# Side-chain replacements in a minibinder against STN1

A tryptophan set among valines and leucines marks the binding site on the seed plant CST complex subunit STN1. Its helix also carries charged residues and is bordered by loops. The binder has 92 residues. Nothing here is measured in a laboratory: every structure and every effect on binding is computed.

Target sequence: MGPPLHLVHIKILAADLLSLTVLQTSRPSFLRRGRTVTRAELVGIVVSRDRREKFLRFLIDDGTGCVPCVLWLNHQYLNANVSSELSASDPNAEMALKMSEEVCLGTLLRVRGKIVMYRGAIQIAVRDVVLEKDPNVEVLHWLQCVRLAKECYDLPPPSAPGAT

Starting binder: MFTESERYLLFLLPEIIYNVGDEHAGEFYDKVEEILEKNKNNTAKTFAEIIEEFAEAFKNYDEEEKKEARARLEAKEDTVDKEIIEELLSKG

Predicted starting complex, target first:
Amino acid sequence: MGPPLHLVHIKILAADLLSLTVLQTSRPSFLRRGRTVTRAELVGIVVSRDRREKFLRFLIDDGTGCVPCVLWLNHQYLNANVSSELSASDPNAEMALKMSEEVCLGTLLRVRGKIVMYRGAIQIAVRDVVLEKDPNVEVLHWLQCVRLAKECYDLPPPSAPGAT
Amino acid sequence: MFTESERYLLFLLPEIIYNVGDEHAGEFYDKVEEILEKNKNNTAKTFAEIIEEFAEAFKNYDEEEKKEARARLEAKEDTVDKEIIEELLSKG
Repeated sequence: MGPPLHLVHIKILAADLLSLTVLQTSRPSFLRRGRTVTRAELVGIVVSRDRREKFLRFLIDDGTGCVPCVLWLNHQYLNANVSSELSASDPNAEMALKMSEEVCLGTLLRVRGKIVMYRGAIQIAVRDVVLEKDPNVEVLHWLQCVRLAKECYDLPPPSAPGAT
Repeated sequence: MFTESERYLLFLLPEIIYNVGDEHAGEFYDKVEEILEKNKNNTAKTFAEIIEEFAEAFKNYDEEEKKEARARLEAKEDTVDKEIIEELLSKG
């Protein structure tokens, strides 16, 4: 009886995220075993990183797949030349810059964000990045994902096997 | 950091327990959580202790459960070192 799934970041493995059912509406909706999900939490290793002027794109590999993640950078604040106090006054731009500095190849990250479609592929629009220093956190996340999938399977929806 | 082989195996073991030896999956998961919290930043000890817990559970599987668990592990031989899989199965 937790809060509605669309209001929380669900813990999910890459394979399960990338296989979500997508409802074709004017605004894509994502279903896991018949339930709407909007936000996801991933834990995995950064295996690819591409910094562009407006965004940082990276891949998180949790052992079941690779998830594209996009961190939008407010480039107008990053390019401020003189009035850096005005640019730095936007906490969202400052937070995005700090997060982009934590995304390093080979590191274990916890990534939270909104599930979106881009050019027909599922990816994460990043809201939060945390560097995880203890490798055991990756295994704990896997365990939590498996438990969550089984709890959803045990609910009264008609069909789906345990998600993985 | 766990090696790539260790990561994939550690992912598979909870899933196998849940799908093959379901009746005691909660107990296994609780023991693994304890091991993960106890052995912070000690991946070698963490891995060894989780493998021991799985081997004990596997030892107690009936023949069909062992067959299914073995099949699931062997399906990942391209991802998990075959030597680790063989060692795990020989302990059970």

Each mutant is built on and compared with the working design, the best binder up to that point. Replacements are always in the binder.

Mutant 1 carries R7K and K67A. R7 touches target I45, hydrogen-bonds to the D61 backbone and forms a salt bridge with E138, while K67 makes no lasting contact. Predicted affinity sinks far below the working design's, and no reliable complex emerges. Lysine keeps the charge but may lack the reach and hydrogen-bonding capacity to serve both partners.

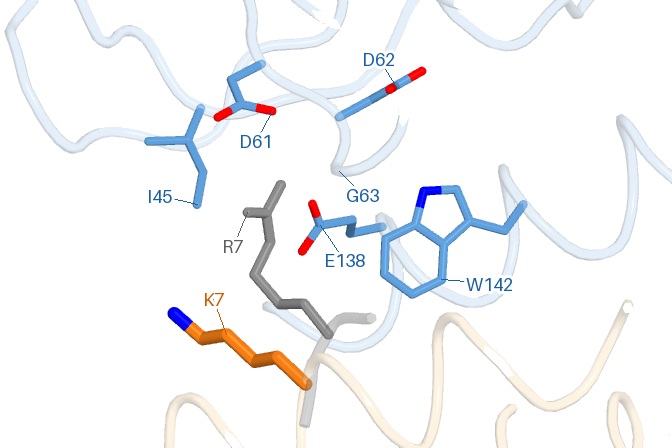
R7K, overlaid on the earlier pose near target D61 and E138, with the old side chain gray, the new one orange and target residues blue. These views use one predicted model apiece and draw its polar contacts as dashes; only those that persist from model to model count as bonds in the text.

Mutant 2 carries Y18K and Y29F. Y18 lies against target V146 and K150, and Y29 against L143, V146 and R147. This binder is predicted to roughly match the working design, which stays. F29 keeps the tyrosine's contacts, suggesting that the hydroxyl is dispensable. K18 only grazes V146, but binder D22 now meets K150 and may compensate.

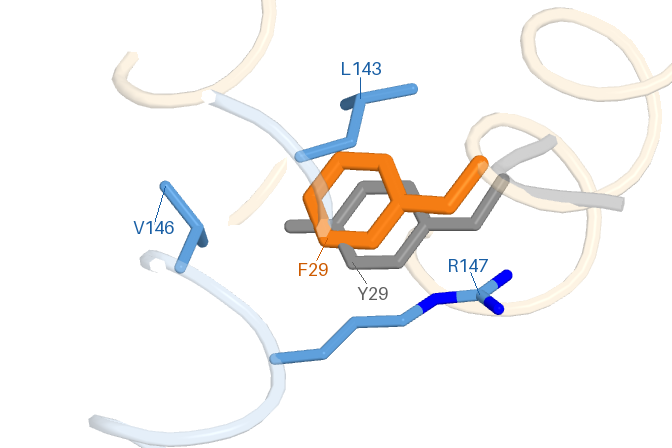
Y29F beside target L143, V146 and R147.

Mutant 3 carries E15D and N41L. E15 has no regular partner, whereas loop residue N41 touches target D134 and hydrogen-bonds to it through its own backbone. Modelled binding is far weaker, and the binder cannot be placed with confidence. Leucine may distort the loop, or aspartate may destabilize the first helix.

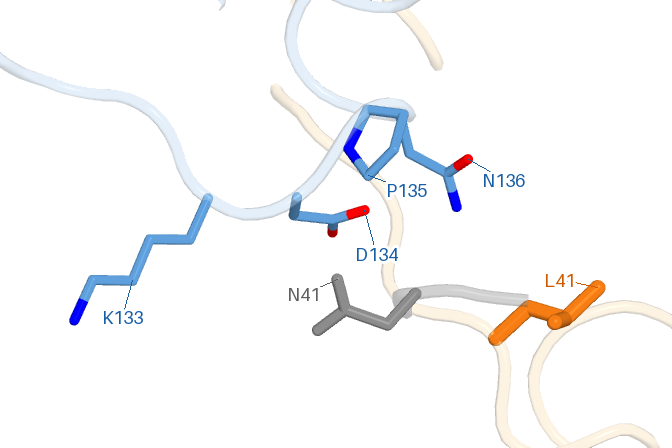
N41L, overlaid on the earlier pose near target D134 and P135.

Mutant 4 carries F2L and E15Y. F2 covers target P135, N136 and V139, and E15 makes no lasting contact. Benchmarked against the working design, the mutant ranks lower for predicted binding. Y15 reaches target L13 and V146, but L2 leaves the interface. Losing the ring's nonpolar coverage probably outweighs the gain.

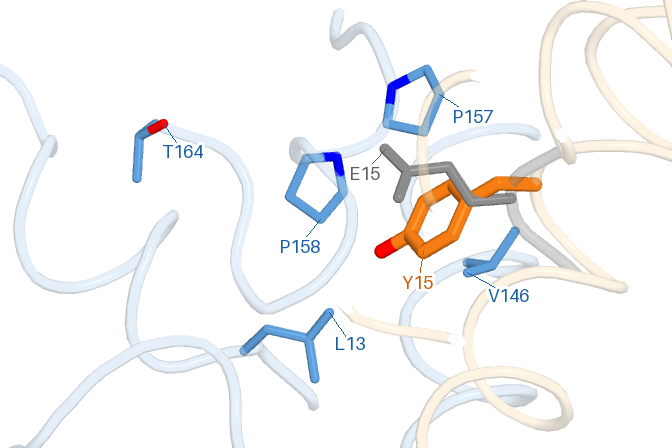
E15Y near target L13 and V146.

Mutant 5 carries Y8H and E33L. Y8 brushes target G63, while E33 rests on L140 and L143 and pairs with R147. The computed result is much worse binding, with no dependable arrangement of the two chains. Leucine cannot form the salt bridge, a plausible cause, although Y8H may contribute.

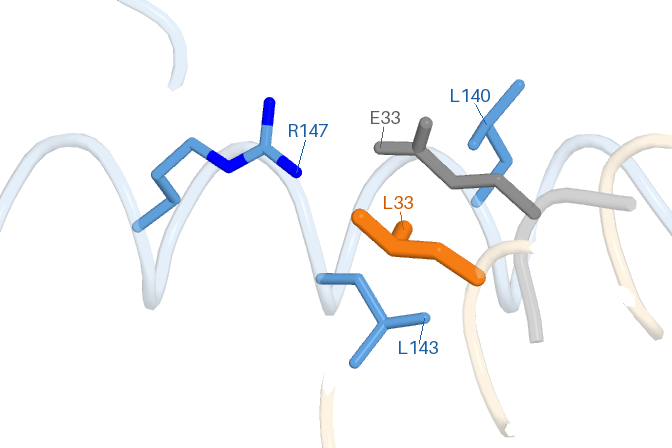
E33L with target L140, L143 and R147.

Mutant 6 carries F2Q and I35L. F2 sits over target P135, N136 and V139, and I35 just reaches N136. Adopting the pair would bring a large predicted loss of binding. Q2 keeps only a hydrogen bond to the P135 backbone, and L35 makes no contact. Binder T43 loses P135, while P14 gains V146. A polar amide appears to be a poor substitute for the ring.

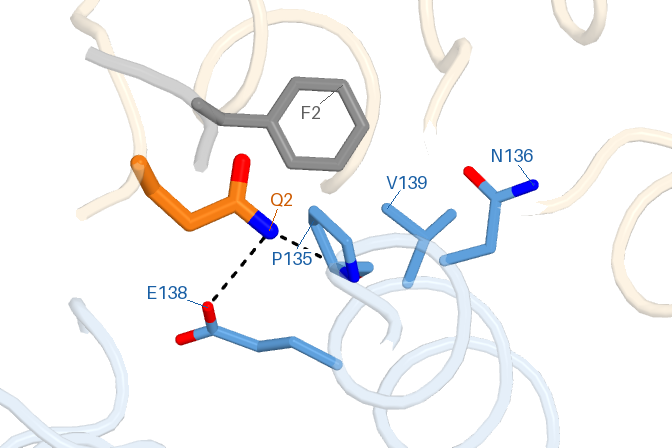
F2Q near target P135, N136 and V139.

Mutant 7 carries Y8F and E33D. Y8 skims target G63, and E33 spans L140, L143 and R147. Predicted affinity falls below the working design's. F8 has no partner, and D33 keeps the salt bridge but loses both leucines. Glutamate's length therefore seems to matter alongside its charge.

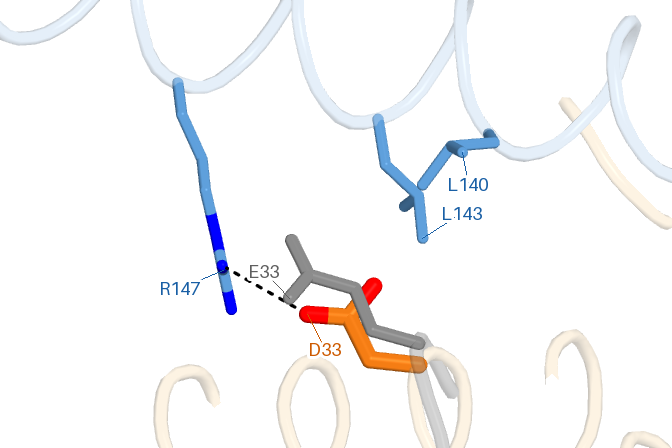
E33D with target L140, L143 and R147.

Mutant 8 carries M1F and R7P. M1 touches target I45 and P135, and R7 engages I45, D61 and E138. This binder is predicted to underperform the working design badly, and its placement is uncertain. Proline removes arginine's polar bonds and can disturb the helix, so the effect of M1F cannot be read.

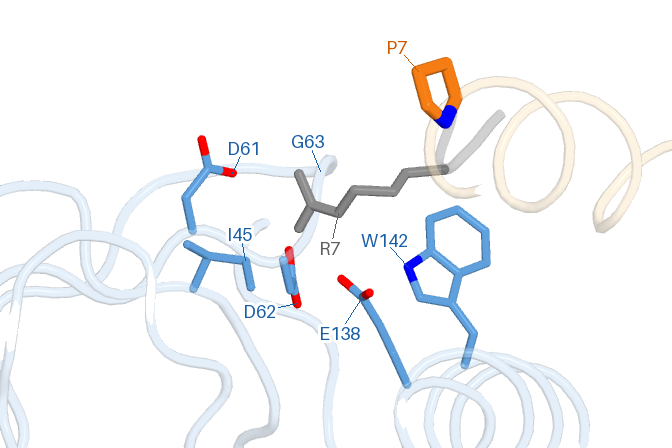
R7P near target I45, D61 and E138.

Mutant 9 carries Y29F and N41Q. Y29 contacts target L143, V146 and R147, and N41 contacts D134. Computed binding is far weaker, with no trustworthy complex. Because Y29F is tolerated in mutant 2, suspicion falls on N41Q. Asparagine may support a loop shape that neither glutamine nor leucine maintains.

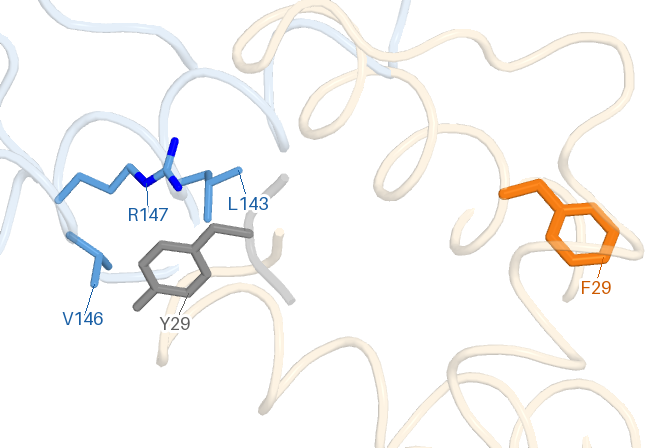
Y29F, overlaid on the earlier pose beside target L143, V146 and R147.

Mutant 10 carries Y18L and L36M. Y18 meets target V146 and K150, while L36 nestles against N136, V139 and L140 and makes a backbone hydrogen bond to N136. The mutant ranks far below the working design for predicted binding. L18 retains only K150, but M36 keeps all its partners. These modest changes do not explain so large a drop.

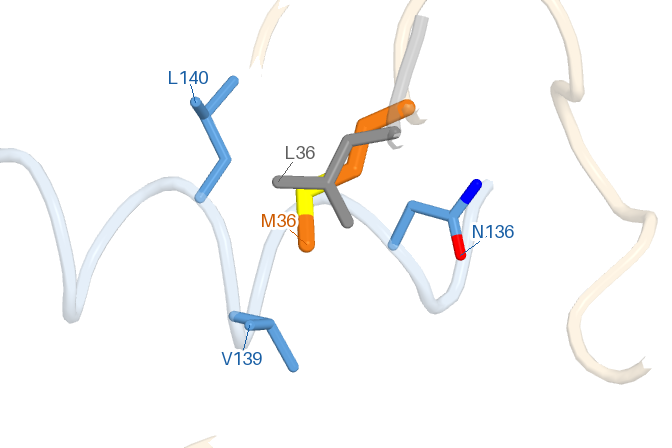
L36M against target N136, V139 and L140.

Mutant 11 carries F11L and I17A. F11 touches target L13, T64 and W142, and I17 has no steady partner. The prediction is better binding, and this becomes the working design. L11 keeps T64 and W142 but gives up L13, and A17 stays off the target. The smaller leucine may let the helix settle against W142, which binder R7 and L10 now also touch, though neither replacement is tested alone.

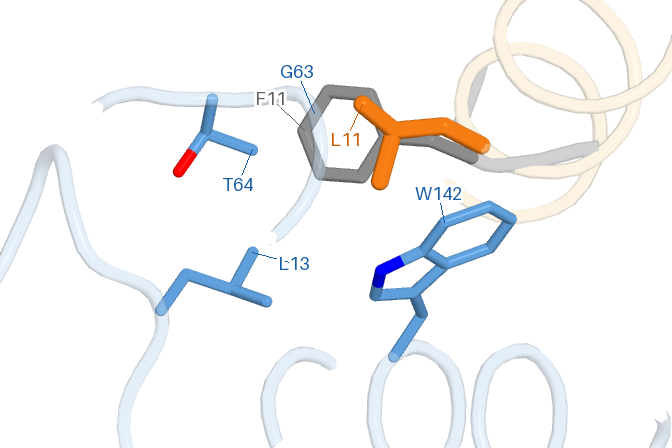
F11L among target L13, T64 and W142.

Mutant 12 carries R7K and G26D. R7 engages target D61, E138 and W142, and the G26 backbone hydrogen-bonds to R147. These changes would cause a large predicted loss of binding, and no credible complex forms. The replacement shared with mutant 1 is R7K, which strengthens the inference that positive charge alone is insufficient there.

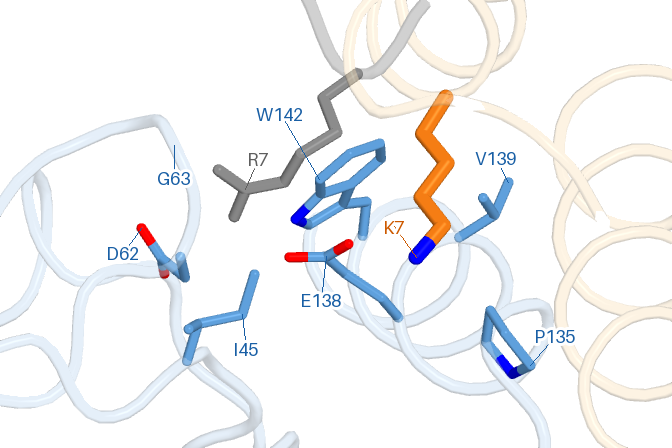
R7K, overlaid on the earlier pose near target E138 and W142.

Mutant 13 carries F2G and L10V. F2 covers target P135, N136 and V139, and L10 touches V139 and W142. Predicted affinity drops far below the working design's, leaving the binder's position unresolved. Both replacements remove nonpolar bulk around V139, which probably leaves that patch poorly covered.

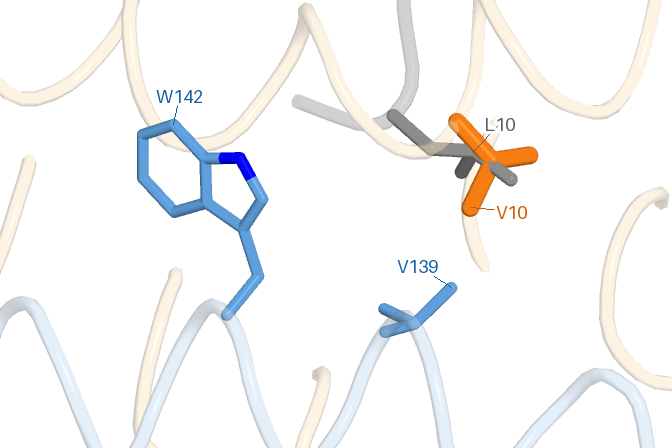
L10V beside target V139 and W142.

Mutant 14 carries P14L and G26D. P14 touches target L143, and G26 offers R147 only a backbone hydrogen bond. This binder is predicted to outbind the working design and replaces it. L14 rests on W142, and D26 adds a salt bridge to R147 while keeping the backbone bond. Binder L10 loses V139. A more regular helix, added packing and charge pairing could each help. Tolerance of G26D here further implicates R7K in mutant 12.

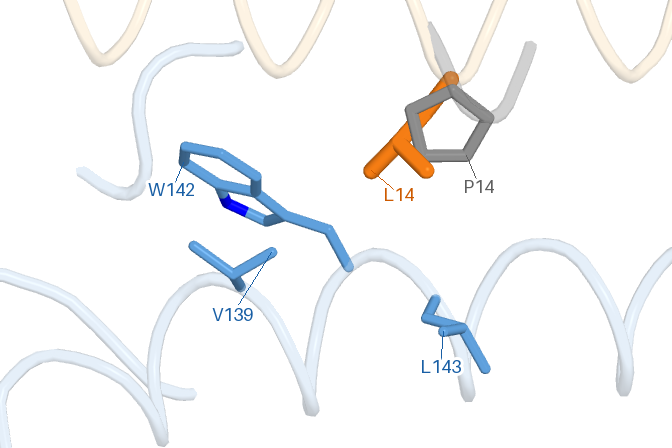
P14L near target V139, W142 and L143.

Mutant 15 carries Y18K and E27L. Y18 lies on target V146 and K150, and E27 has no lasting contact. Modelled binding is about as strong as in the working design, which is retained. K18 scarcely reaches V146, L27 stays clear, and binder K40 loses its contact with D134. As in mutant 2, binder D22 moves against K150, perhaps offsetting the lost ring.

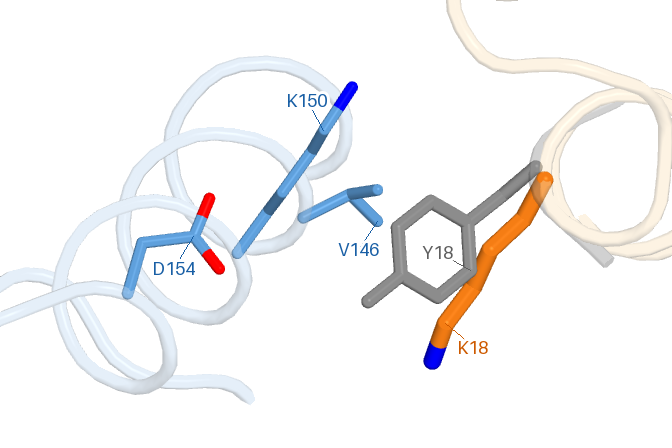
Y18K near target V146 and K150.

Mutant 16 carries R7E and L36Q. R7 engages target D61, E138 and W142, and L36 contacts N136, V139 and L140. Set against the working design, the mutant ranks far lower for predicted binding and yields no reliable complex. Glutamate would face acidic residues and glutamine a largely nonpolar patch, so either could be responsible.

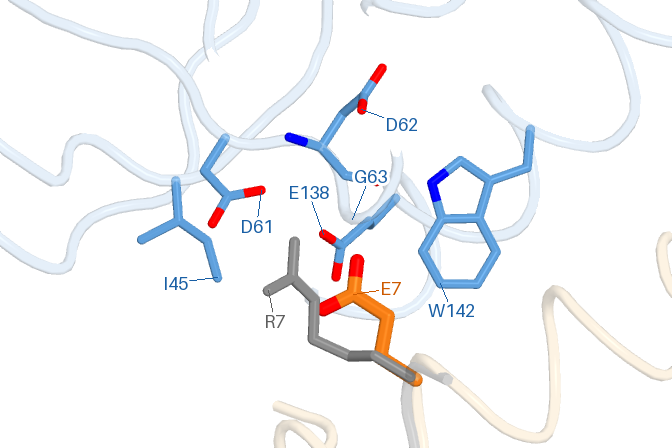
R7E, overlaid on the earlier pose near target D61, D62 and E138.

Mutant 17 carries L11S and L36M. L11 touches target G63, T64 and W142, and L36 sits on N136, V139 and L140. The computed outcome is much worse binding. S11 retains only W142, while M36 again keeps its partners. Binder F2 gains N136 and K40 loses D134. Serine is probably too small and polar here, although L36M is common to this drop and that of mutant 10.

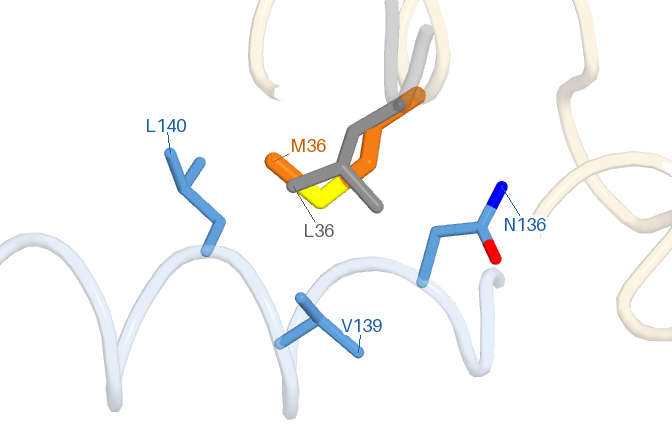
L36M against target N136, V139 and L140.

The best design overall is mutant 14, which carries F11L, P14L, I17A and G26D. It has a confidently modelled interface and is predicted to bind far better than the starting binder.

Final binder: MFTESERYLLLLLLEIAYNVGDEHADEFYDKVEEILEKNKNNTAKTFAEIIEEFAEAFKNYDEEEKKEARARLEAKEDTVDKEIIEELLSKG

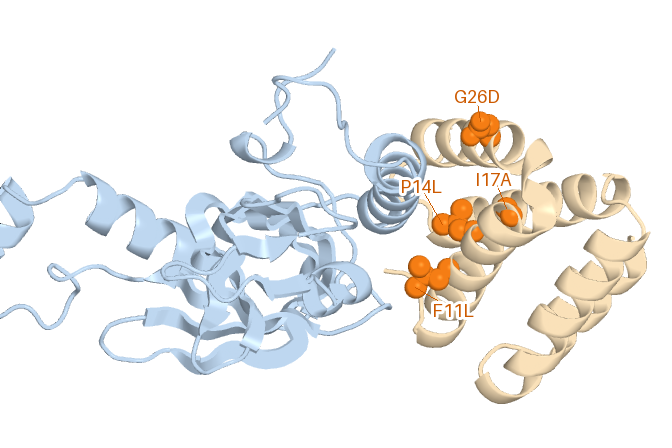
The final complex, with the target pale blue, the binder pale orange and side chains that differ from the start as orange spheres.

The predictions favor nonpolar coverage of the target helix with matched charges alongside it, though all evidence comes from paired replacements. Target W142 is best served by leucines at binder positions 10, 11 and 14. Target P135 and V139 favor phenylalanine at position 2, and V139 and L140 favor leucine at 36. At position 29, either tyrosine or phenylalanine covers target L143 and V146.

Binder position 7 appears to need arginine to link target D61 and E138. Target R147 favors acidic partners at 26, 30 and 33, with glutamate at 33 long enough to reach L140 as well. Asparagine is preferred at 41, beside target D134, while position 18 tolerates lysine.

The predictions argue against replacing binder R7 or N41 even conservatively, shortening E33 or removing its charge, and putting small or polar residues at 2, 11 or 36. Methionine at 36 is also suspect, despite preserving the contacts.